The target is ribosomal silencing factor RsfS, from Gammaproteobacteria, and the sequence used here may be one domain of it: MLREELKDFLADKADDMKAENIQIINVEGKSNVTDFMIVCTGTSKRHVASIAEHASEEVKKMGMDPLAMDGEEQGEWVILDMGTSMLHVMQEEQRELYQLEKLWG
The starting binder is a nanobody, numbered straight along its chain: QVQLVESGGGLVQAGGSLRLSCAASRSILGMLLIGWYRQAPGKQRELVADIMSNGSLIYADSVKGRFTIARDNAKNTAYLQMNSLKPEDTAVYYCNALNLGRGARWLWGQGTQVTVSS

The predicted pose of the binder on its target:
Amino acid sequence: MLREELKDFLADKADDMKAENIQIINVEGKSNVTDFMIVCTGTSKRHVASIAEHASEEVKKMGMDPLAMDGEEQGEWVILDMGTSMLHVMQEEQRELYQLEKLWG
Amino acid sequence: QVQLVESGGGLVQAGGSLRLSCAASRSILGMLLIGWYRQAPGKQRELVADIMSNGSLIYADSVKGRFTIARDNAKNTAYLQMNSLKPEDTAVYYCNALNLGRGARWLWGQGTQVTVSS
């Protein structure tokens, strides 16, 4: 799967699980860790974890291996690191507090 | 692997002050955030304060005006100055950070006890 397709695939899989306020942030040249950040919101600890788990399972079905997934036990802010794209799944409280979109704006 | 080590906890009378330190074993420049959570007996862990990589400061409402978070990048250390301490601030205080390097992950310290006597 191409890099440009991966970011859209992650957003689509978050949408499958009814993630809210899905944003794709191009961080090429702004971050040394990835090219795209996909930020979305879940409504509960369980919902946040389920969004990240679904995305992880779907990329594995496509033959890709995540570099990491972490934060699932707390369910406040889960990260799925795919290398060229990184999915951030946050509860609304964390989404509003941290305003990730502004870090690379 | 980066380790976070807290220090500075202890017993203090209400109205007193403490300064907590969180020393990282490697540079904190690569961390999206570094900050503090606390957990009182029988309660869920709660955010106290965070400092973001862009310098933005986040405080829980219960500590605003009393606690100040800062970082010293040269020493790879974050600090929490706690003033006007109340018995309700009694908890184990945990340093935490989000490292976005290859294989992004959450980091947690071991915790340091803060006890505020009435």
């Amino acid at each position: 799967m191409l890099r440009e397709e991966l970011k859209d695939f992650l957003a689509d899989k978050a949408d499958d699980m009814k993630a809210e306020n899905i944003q794709i942030i191009n961080v090429e040249g702004k971050s040394n860790v990835t090219d795209f950040m996909i930020v979305c919101t879940g409504t509960s600890k369980r919902h946040v974890a389920s969004i990240a788990e679904h995305a992880s399972e779907e990329v594995k079905k496509m033959g890709m291996d995540p570099l990491a997934m972490d934060g699932e036990e707390q369910g406040e802010w889960v990260i799925l690191d795919m290398g060229t794209s990184m999915l951030h799944v946050m509860q609304e409280e964390q989404r509003e507090l941290y305003q990730l979109e502004k870090l690379w704006g | 692997q980066v380790q976070l080590v807290e220090s500075g906890g202890g017993l203090v009378q209400a109205g007193g002050s403490l300064r907590l330190s969180c020393a990282a074993s490697r540079s904190i420049l690569g961390m999206l955030l570094i900050g503090w959570y606390r957990q009182a007996p029988g309660k869920q862990r709660e955010l106290v304060a965070d400092i973001m990589s862009n310098g933005s400061l986040i405080y829980a409402d219960s500590v605003k005006g009393r606690f100040t978070i800062a970082r010293d990048n040269a020493k790879n250390t974050a600090y929490l100055q706690m003033n006007s301490l109340k018995p309700e601030d009694t908890a184990v205080y945990y340093c935490n950070a989000l490292n976005l390097g290859r294989g992004a992950r959450w980091l947690w310290g071991q915790g340091t006890q803060v006890t505020v006597s009435s």
Every structure and every verdict on binding below is computed from predicted models; nothing has been measured in a laboratory.

Round 1 makes the mutation M52F in the starting design. Seemingly, the variant's predicted affinity for the target is lower than that of the best design so far, which stays as it is. Position 52 sits in CDR2, where the binder's Met52 lies against the target's Tyr98, on a helix. Phe52 keeps that contact and adds the target's Leu100 and Leu103. Nearby, however, the binder's Leu32 loses the target's Trp77 and Leu103, and Leu33 loses Tyr98. A likely reason is size: the bulkier ring gains contacts of its own while its neighbours give theirs up.

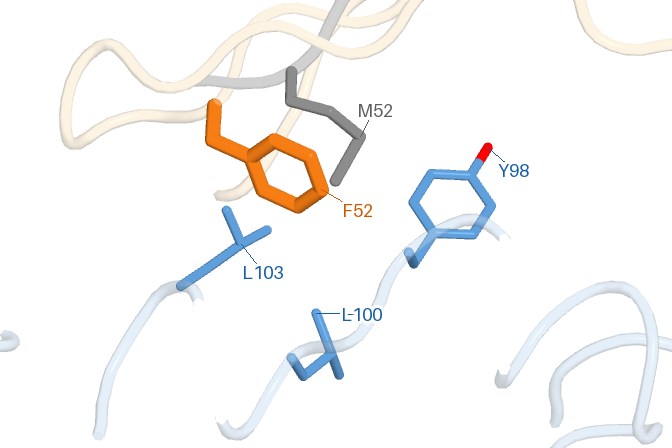
Close-up of M52F, with the old side chain in gray, the new one in orange and the target's Tyr98, Leu100 and Leu103 in blue. Throughout, dashed lines are the polar contacts of just the one model drawn; the description keeps to bonds found in a majority of the models.

Round 2 makes the mutation L33F, again in the starting design. Per the model, binding moves downward relative to the best design so far, and Leu33 is kept. This CDR1 residue touches the target's Trp77 and Tyr98, and Phe33 touches the same two. The variant even gains contacts elsewhere, including a salt bridge between the binder's Arg45 and the target's Glu76. The contact list therefore doesn't explain the loss. Perhaps the larger aromatic ring simply fits less comfortably in the space that leucine fills.

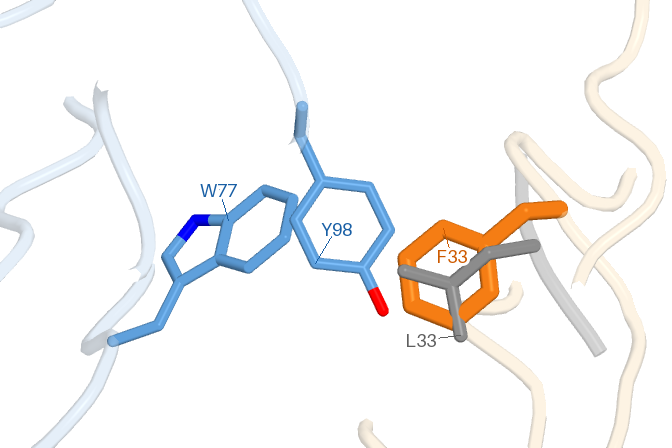
Close-up of L33F, with the target's Trp77 and Tyr98.

Round 3 makes the mutation L98D. In this variant the predicted bond with the target is far weaker than in the best design so far, so Leu98 stays. Leu98 belongs to CDR3 and rests on the target's Trp77 and Ile79, two strand residues. With aspartate there, the model no longer settles on a reliable placement of the binder, so there are no new contacts to read. The chemistry suggests why: a negative charge is a poor substitute for a greasy side chain facing tryptophan and isoleucine.

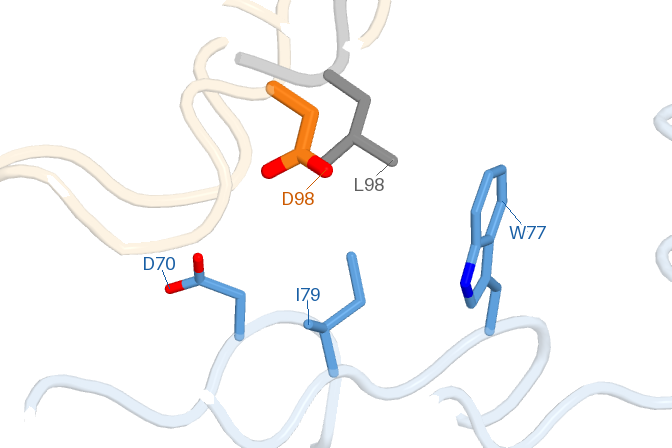
Close-up of L98D, with the target's Asp70, Trp77 and Ile79.

Round 4 makes the mutation S53I. Under S53I, predicted affinity for the target goes up, and the variant becomes the best design so far. Position 53 is in CDR2, at the edge of the contact area. Ser53 only grazes the target's Leu103, and Ile53 does no more. The one recorded gain is elsewhere, where the binder's Leu47 now rests on the target's Leu97. Swapping a small polar side chain for a greasy one near leucines may help, but the contacts give only thin support for that reading.

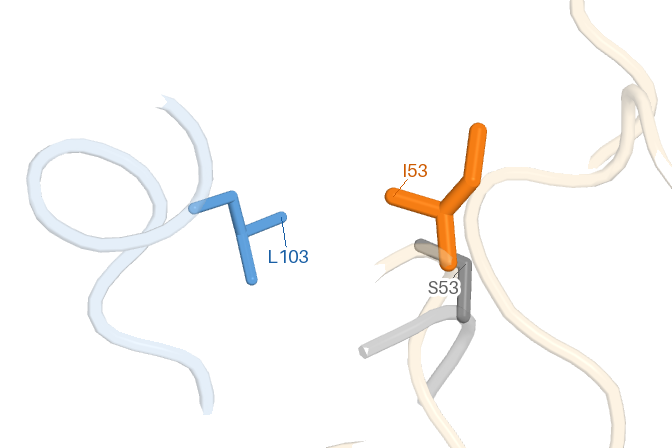
Close-up of S53I, with the target's Leu103.

Round 5 returns to position 52 with M52L, built on the S53I design. With M52L in place, predicted binding stays level, and the best design so far keeps its methionine. Met52 now touches the target's Tyr98 and Leu103, and Leu52 touches the same pair. Both side chains are uncharged, greasy and of moderate size, which probably explains why the model hardly distinguishes them.

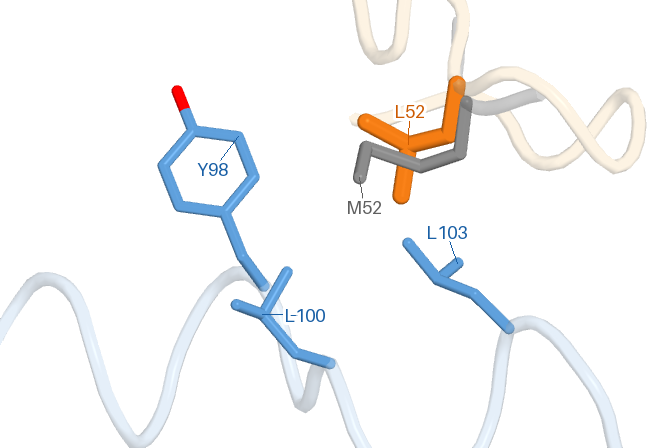
Close-up of M52L, with the target's Tyr98, Leu100 and Leu103.

Round 6 combines G30D + M52L, on the same S53I design. Seemingly, this variant's predicted affinity is higher than that of the best design so far, and both mutations are carried forward. Gly30, in CDR1, has no steady contact with the target, while Asp30 just reaches Val33 in a target loop. Leu52 again keeps Tyr98 and Leu103. Elsewhere, the binder's Arg105 now rests on the target's Asp70, while Leu47 loses Leu97. Since M52L alone changes nothing in this same background, the gain points to G30D or to the pair together. G30D is not tested alone, and its slight contact with a valine doesn't account for the improvement.

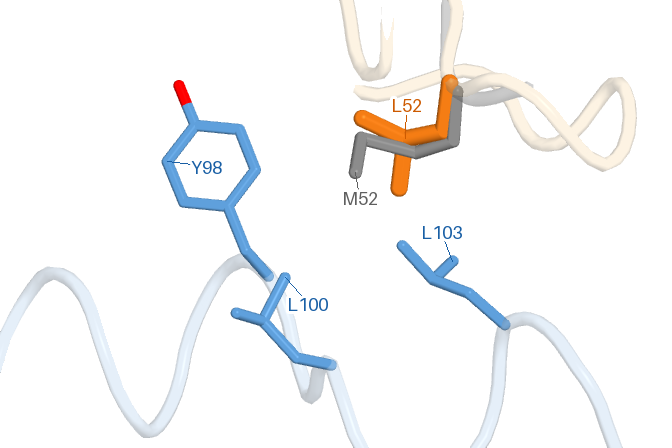
Close-up of M52L from the G30D + M52L variant, with the target's Tyr98, Leu100 and Leu103.

Round 7 makes the mutation L52W. Per the model, binding moves sharply downward relative to the best design so far, and Leu52 remains. Trp52 touches more of the target than leucine does: Trp77, Tyr98, Leu100, Leu103 and Trp104. The binder's Tyr37 also gains a hydrogen bond to Tyr98. But Leu32 loses Trp77 and Leu103, picking up Met37 instead, and Leu33 loses Tyr98. As with phenylalanine in round 1, size looks like the trouble, since a large ring here comes with disturbed CDR1 contacts. More contact is not the same as better predicted binding.

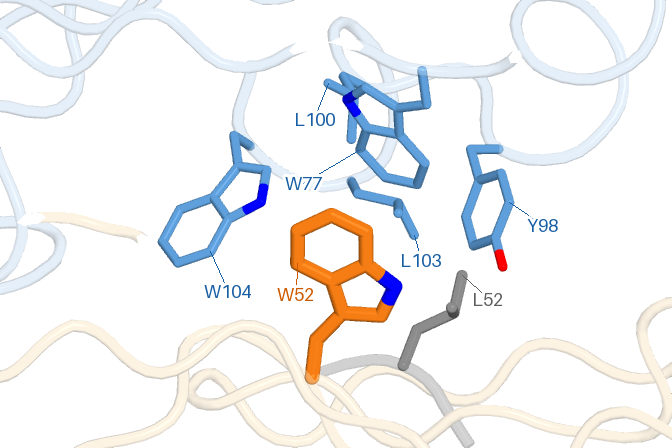
Close-up of L52W, with the target's Trp77, Tyr98, Leu100, Leu103 and Trp104.

Round 8 makes the mutation I58A. In this variant the predicted bond with the target is much weaker than in the best design so far, so Ile58 is kept. Ile58 closes CDR2 and lies against the target's Leu97 and Tyr98, neighbours on the helix. Ala58 still meets Leu97 but no longer Tyr98. The natural inference is that alanine is too short, leaving a greasy contact unfilled.

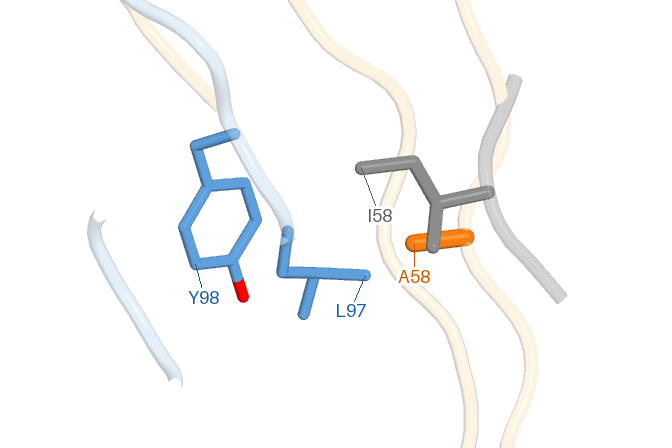
Close-up of I58A, with the target's Leu97 and Tyr98.

Round 9 makes the mutation L32S. Under L32S, predicted affinity for the target drops a long way, and the best design so far keeps Leu32. This CDR1 leucine sits among the target's Trp77, Leu103 and Trp104. Ser32 keeps no more than a faint touch on Trp104. The binder's Leu100 does gain a contact with Trp104, but that evidently doesn't compensate in the model. Serine is smaller and polar, so it probably serves this greasy, aromatic surroundings poorly on both counts.

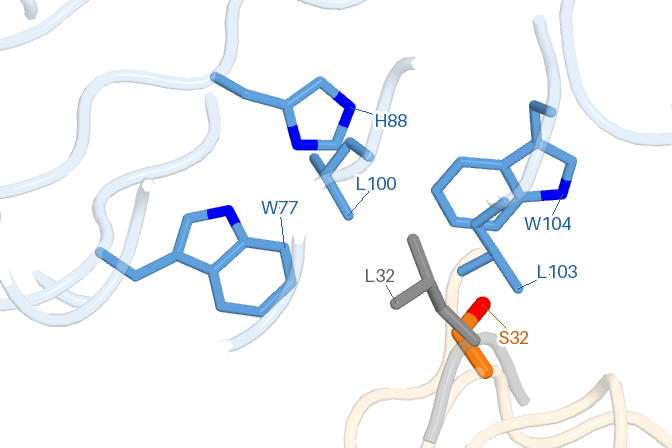
Close-up of L32S, with the target's Trp77, His88, Leu100, Leu103 and Trp104.

Round 10 combines L33F + L57I. With both in place, predicted binding falls, and neither mutation is kept. Phe33 touches the target's Trp77 and Tyr98, just as Leu33 does. Position 57, in CDR2, has no steady contact with the target before or after. The contacts are again silent about the cause. L33F alone also lowers the prediction in round 2, so it is a reasonable suspect, but this pair doesn't show what L57I contributes.

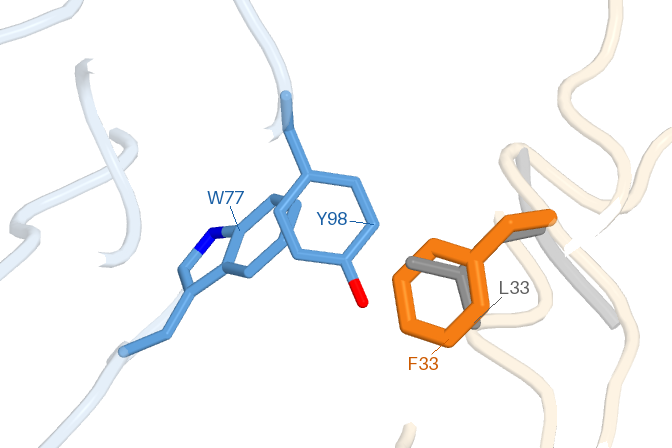
Close-up of L33F from the L33F + L57I variant, with the target's Trp77 and Tyr98.

Round 11 makes the mutation N54D. Seemingly, the variant's predicted affinity is about the same as that of the best design so far, which keeps its asparagine. Asn54, in CDR2, rests on the target's Leu103, and so does Asp54. The two side chains are nearly equal in size and both are polar, which may be why the added negative charge makes so little difference.

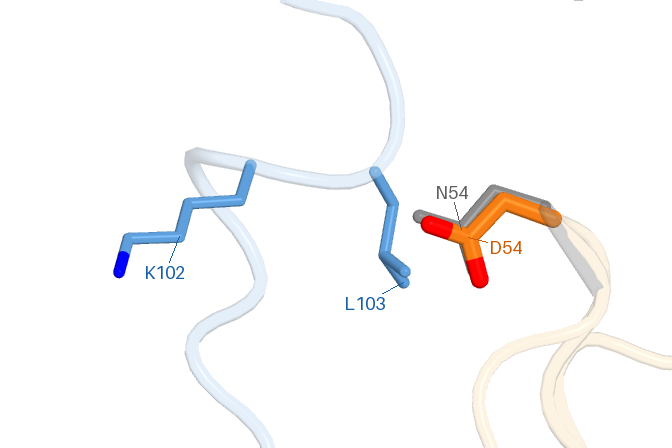
Close-up of N54D, with the target's Lys102 and Leu103.

Round 12 makes the mutation L52H. Per the model, binding moves far downward relative to the best design so far, and Leu52 stays. Leucine's contacts are with the target's Tyr98 and Leu103. With histidine the model finds no dependable arrangement of the two chains, so the replacement's contacts can't be described. A polar ring in place of a greasy, flexible side chain is the plausible culprit.

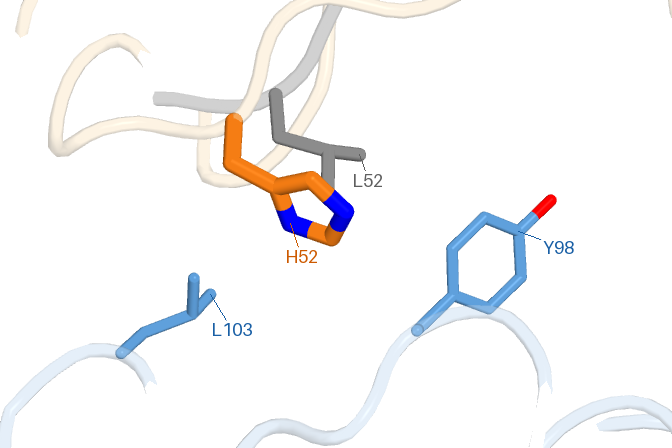
Close-up of L52H, with the target's Tyr98 and Leu103.

Round 13 makes the mutation L57T. In this variant the predicted bond with the target is stronger than in the best design so far, and Thr57 is carried forward. Neither Leu57 nor Thr57 has a steady contact with the target, and no other contact changes. The interface therefore doesn't explain the gain. One possibility is that threonine, being more polar, is better suited to a position that doesn't face the target, but that is only a guess.

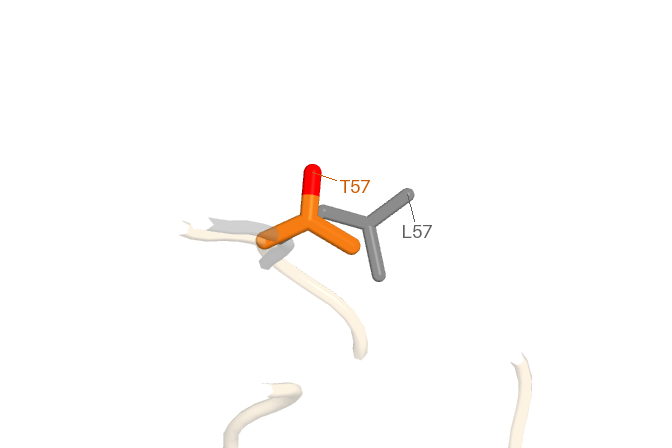
Close-up of L57T, where no target residue is close enough to be drawn.

Round 14 makes the mutation N54T. Under N54T, predicted affinity for the target goes down, and Asn54 stays in the best design so far. Asn54 lightly brushes the target's Lys102 and Leu103. Thr54 rests more firmly on Leu103, yet the binder's Leu32 loses its own contact with that residue. Threonine's different, branched shape may be what upsets the arrangement, since aspartate, closer in shape to asparagine, is tolerated in round 11.

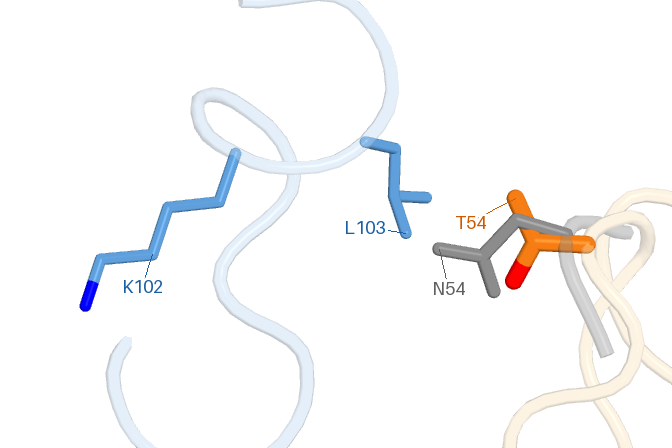
Close-up of N54T, with the target's Lys102 and Leu103.

Round 15 combines L100F + G101A, neighbours in CDR3. With both in place, predicted binding falls heavily, and neither is kept. Leu100 lies against the target's Val33 and Met86; Phe100 keeps both and adds Trp104. Gly101 skims Val33 and Asp81, and Ala101 also skims Met86. Meanwhile the binder's Asp30 loses Val33 and Ala104 loses Ile79. Both mutations add bulk, which may crowd this part of the loop, but the pair can't show which one matters more.

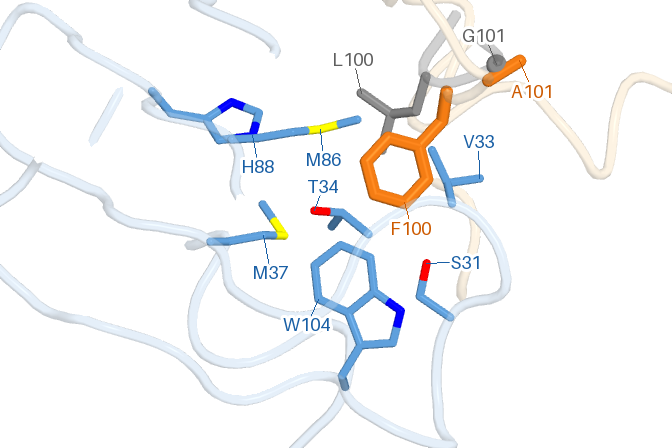
Close-up of L100F + G101A, with the target's Ser31, Val33, Thr34, Met37, Met86, His88 and Trp104.

Round 16 combines L52N + R105K. Seemingly, the variant's predicted affinity is far lower than that of the best design so far, which keeps Leu52 and Arg105. Asn52 still meets the target's Leu103 but loses Tyr98. In CDR3, Arg105 rests on the target's Asp70, while Lys105 hardly reaches it despite keeping the positive charge. Both changes weaken contacts, and a polar asparagine suits the greasy site poorly, but the two effects are not separated.

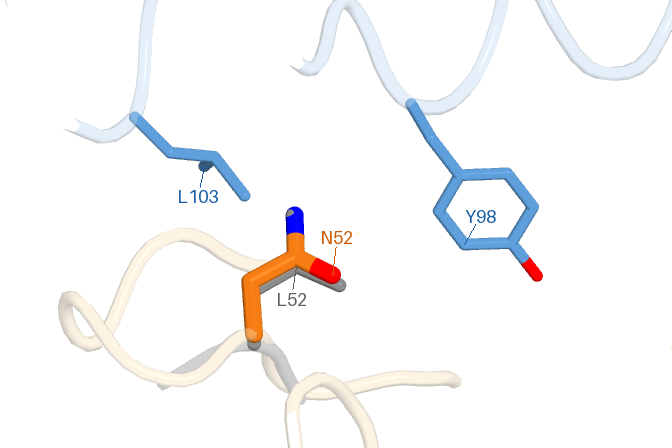
Close-up of L52N from the L52N + R105K variant, with the target's Tyr98 and Leu103.

Round 17 makes the mutation L52Y. Per the model, binding moves steeply downward relative to the best design so far, and Leu52 holds its place. Tyr52 rests on the target's Leu103, and its side chain forms a hydrogen bond to the backbone of Tyr98. The binder's Tyr37 gains a hydrogen bond to Tyr98 too, but Leu32 loses Trp77. The added hydrogen bonds don't rescue the prediction, and the ring's bulk again seems the likeliest objection.

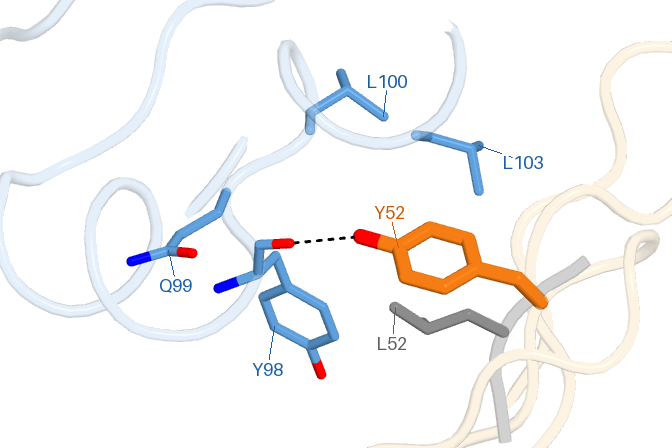
Close-up of L52Y, with the target's Tyr98, Gln99, Leu100 and Leu103.

Round 18 combines L33F + N54S. In this variant the predicted bond with the target is far weaker than in the best design so far, and both original residues stay. Phe33 still touches the target's Trp77 and Tyr98, and Ser54 rests on Leu103. Elsewhere, the binder's Asp30 loses Val33 and Ala104 loses Ile79. L33F lowers the prediction by itself in round 2, but how much N54S adds here is unknown.

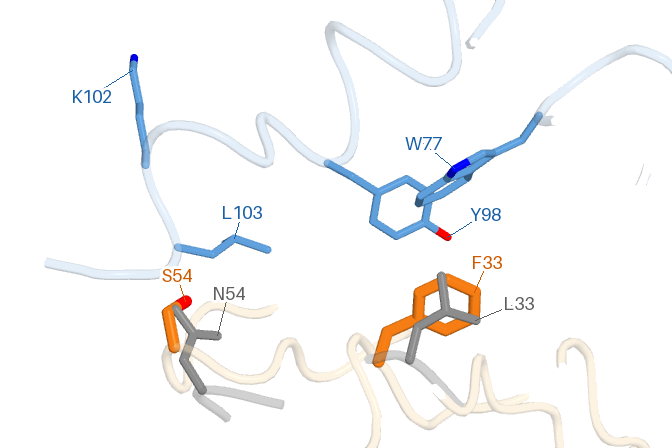
Close-up of L33F + N54S, with the target's Trp77, Tyr98, Lys102 and Leu103.

The overall best is therefore the design from round 13, which carries G30D + M52L + S53I + L57T and is predicted to bind far better than the starting design: QVQLVESGGGLVQAGGSLRLSCAASRSILDMLLIGWYRQAPGKQRELVADILINGSTIYADSVKGRFTIARDNAKNTAYLQMNSLKPEDTAVYYCNALNLGRGARWLWGQGTQVTVSS

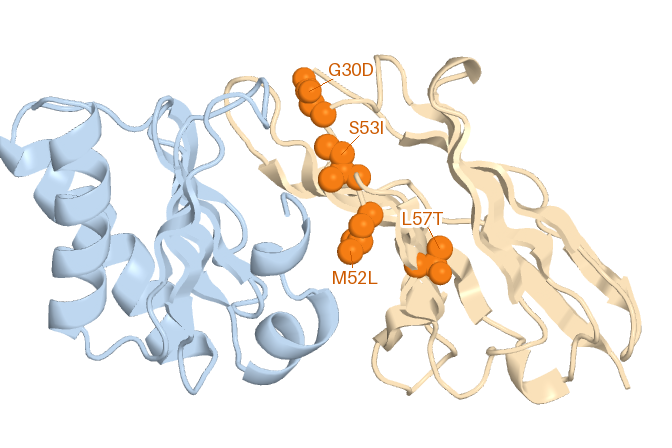
The whole final complex, with the target in pale blue, the binder in pale orange and the side chains that differ from the start as orange spheres.

What does this target want from a binder? The predictions favor a greasy core that meets the target's Trp77, Tyr98 and Leu103. Leu32, Leu33, Leu52 and Ile58 supply most of it from CDR1 and CDR2, and Leu98 extends it from CDR3 onto Trp77. Position 52 calls for a greasy, unbranched-ring-free side chain of moderate size: leucine and methionine score alike, while phenylalanine, tryptophan, tyrosine and histidine all lose, as does asparagine alongside R105K. Position 33 favors leucine over phenylalanine. Serine at 32, alanine at 58 and aspartate at 98 are each predicted to cost a great deal.

At the edge of CDR2, position 54 accepts asparagine or aspartate but not threonine, and serine is tested only alongside L33F. Isoleucine at 53 and threonine at 57 are favored, though their contacts don't say why. Aspartate at 30 is promising, but it is tested only together with M52L.

In CDR3, the predictions favor keeping Leu100 against Val33 and Met86, with Gly101 beside it; the one attempt to enlarge both fails, without showing which change matters. The backbones of Gly103 and Ala104 form hydrogen bonds to the target's Asp81, and Trp106 bonds to Asp70 through its backbone and to the backbone of Trp77 through its side chain. Arg105 adds a contact with Asp70, and its replacement by lysine is tested only alongside L52N.

Above all, the predictions warn against putting polar or charged groups into the greasy core, and against judging a mutation by how many contacts it gains. Large rings at position 52 reach more of the target and still lose.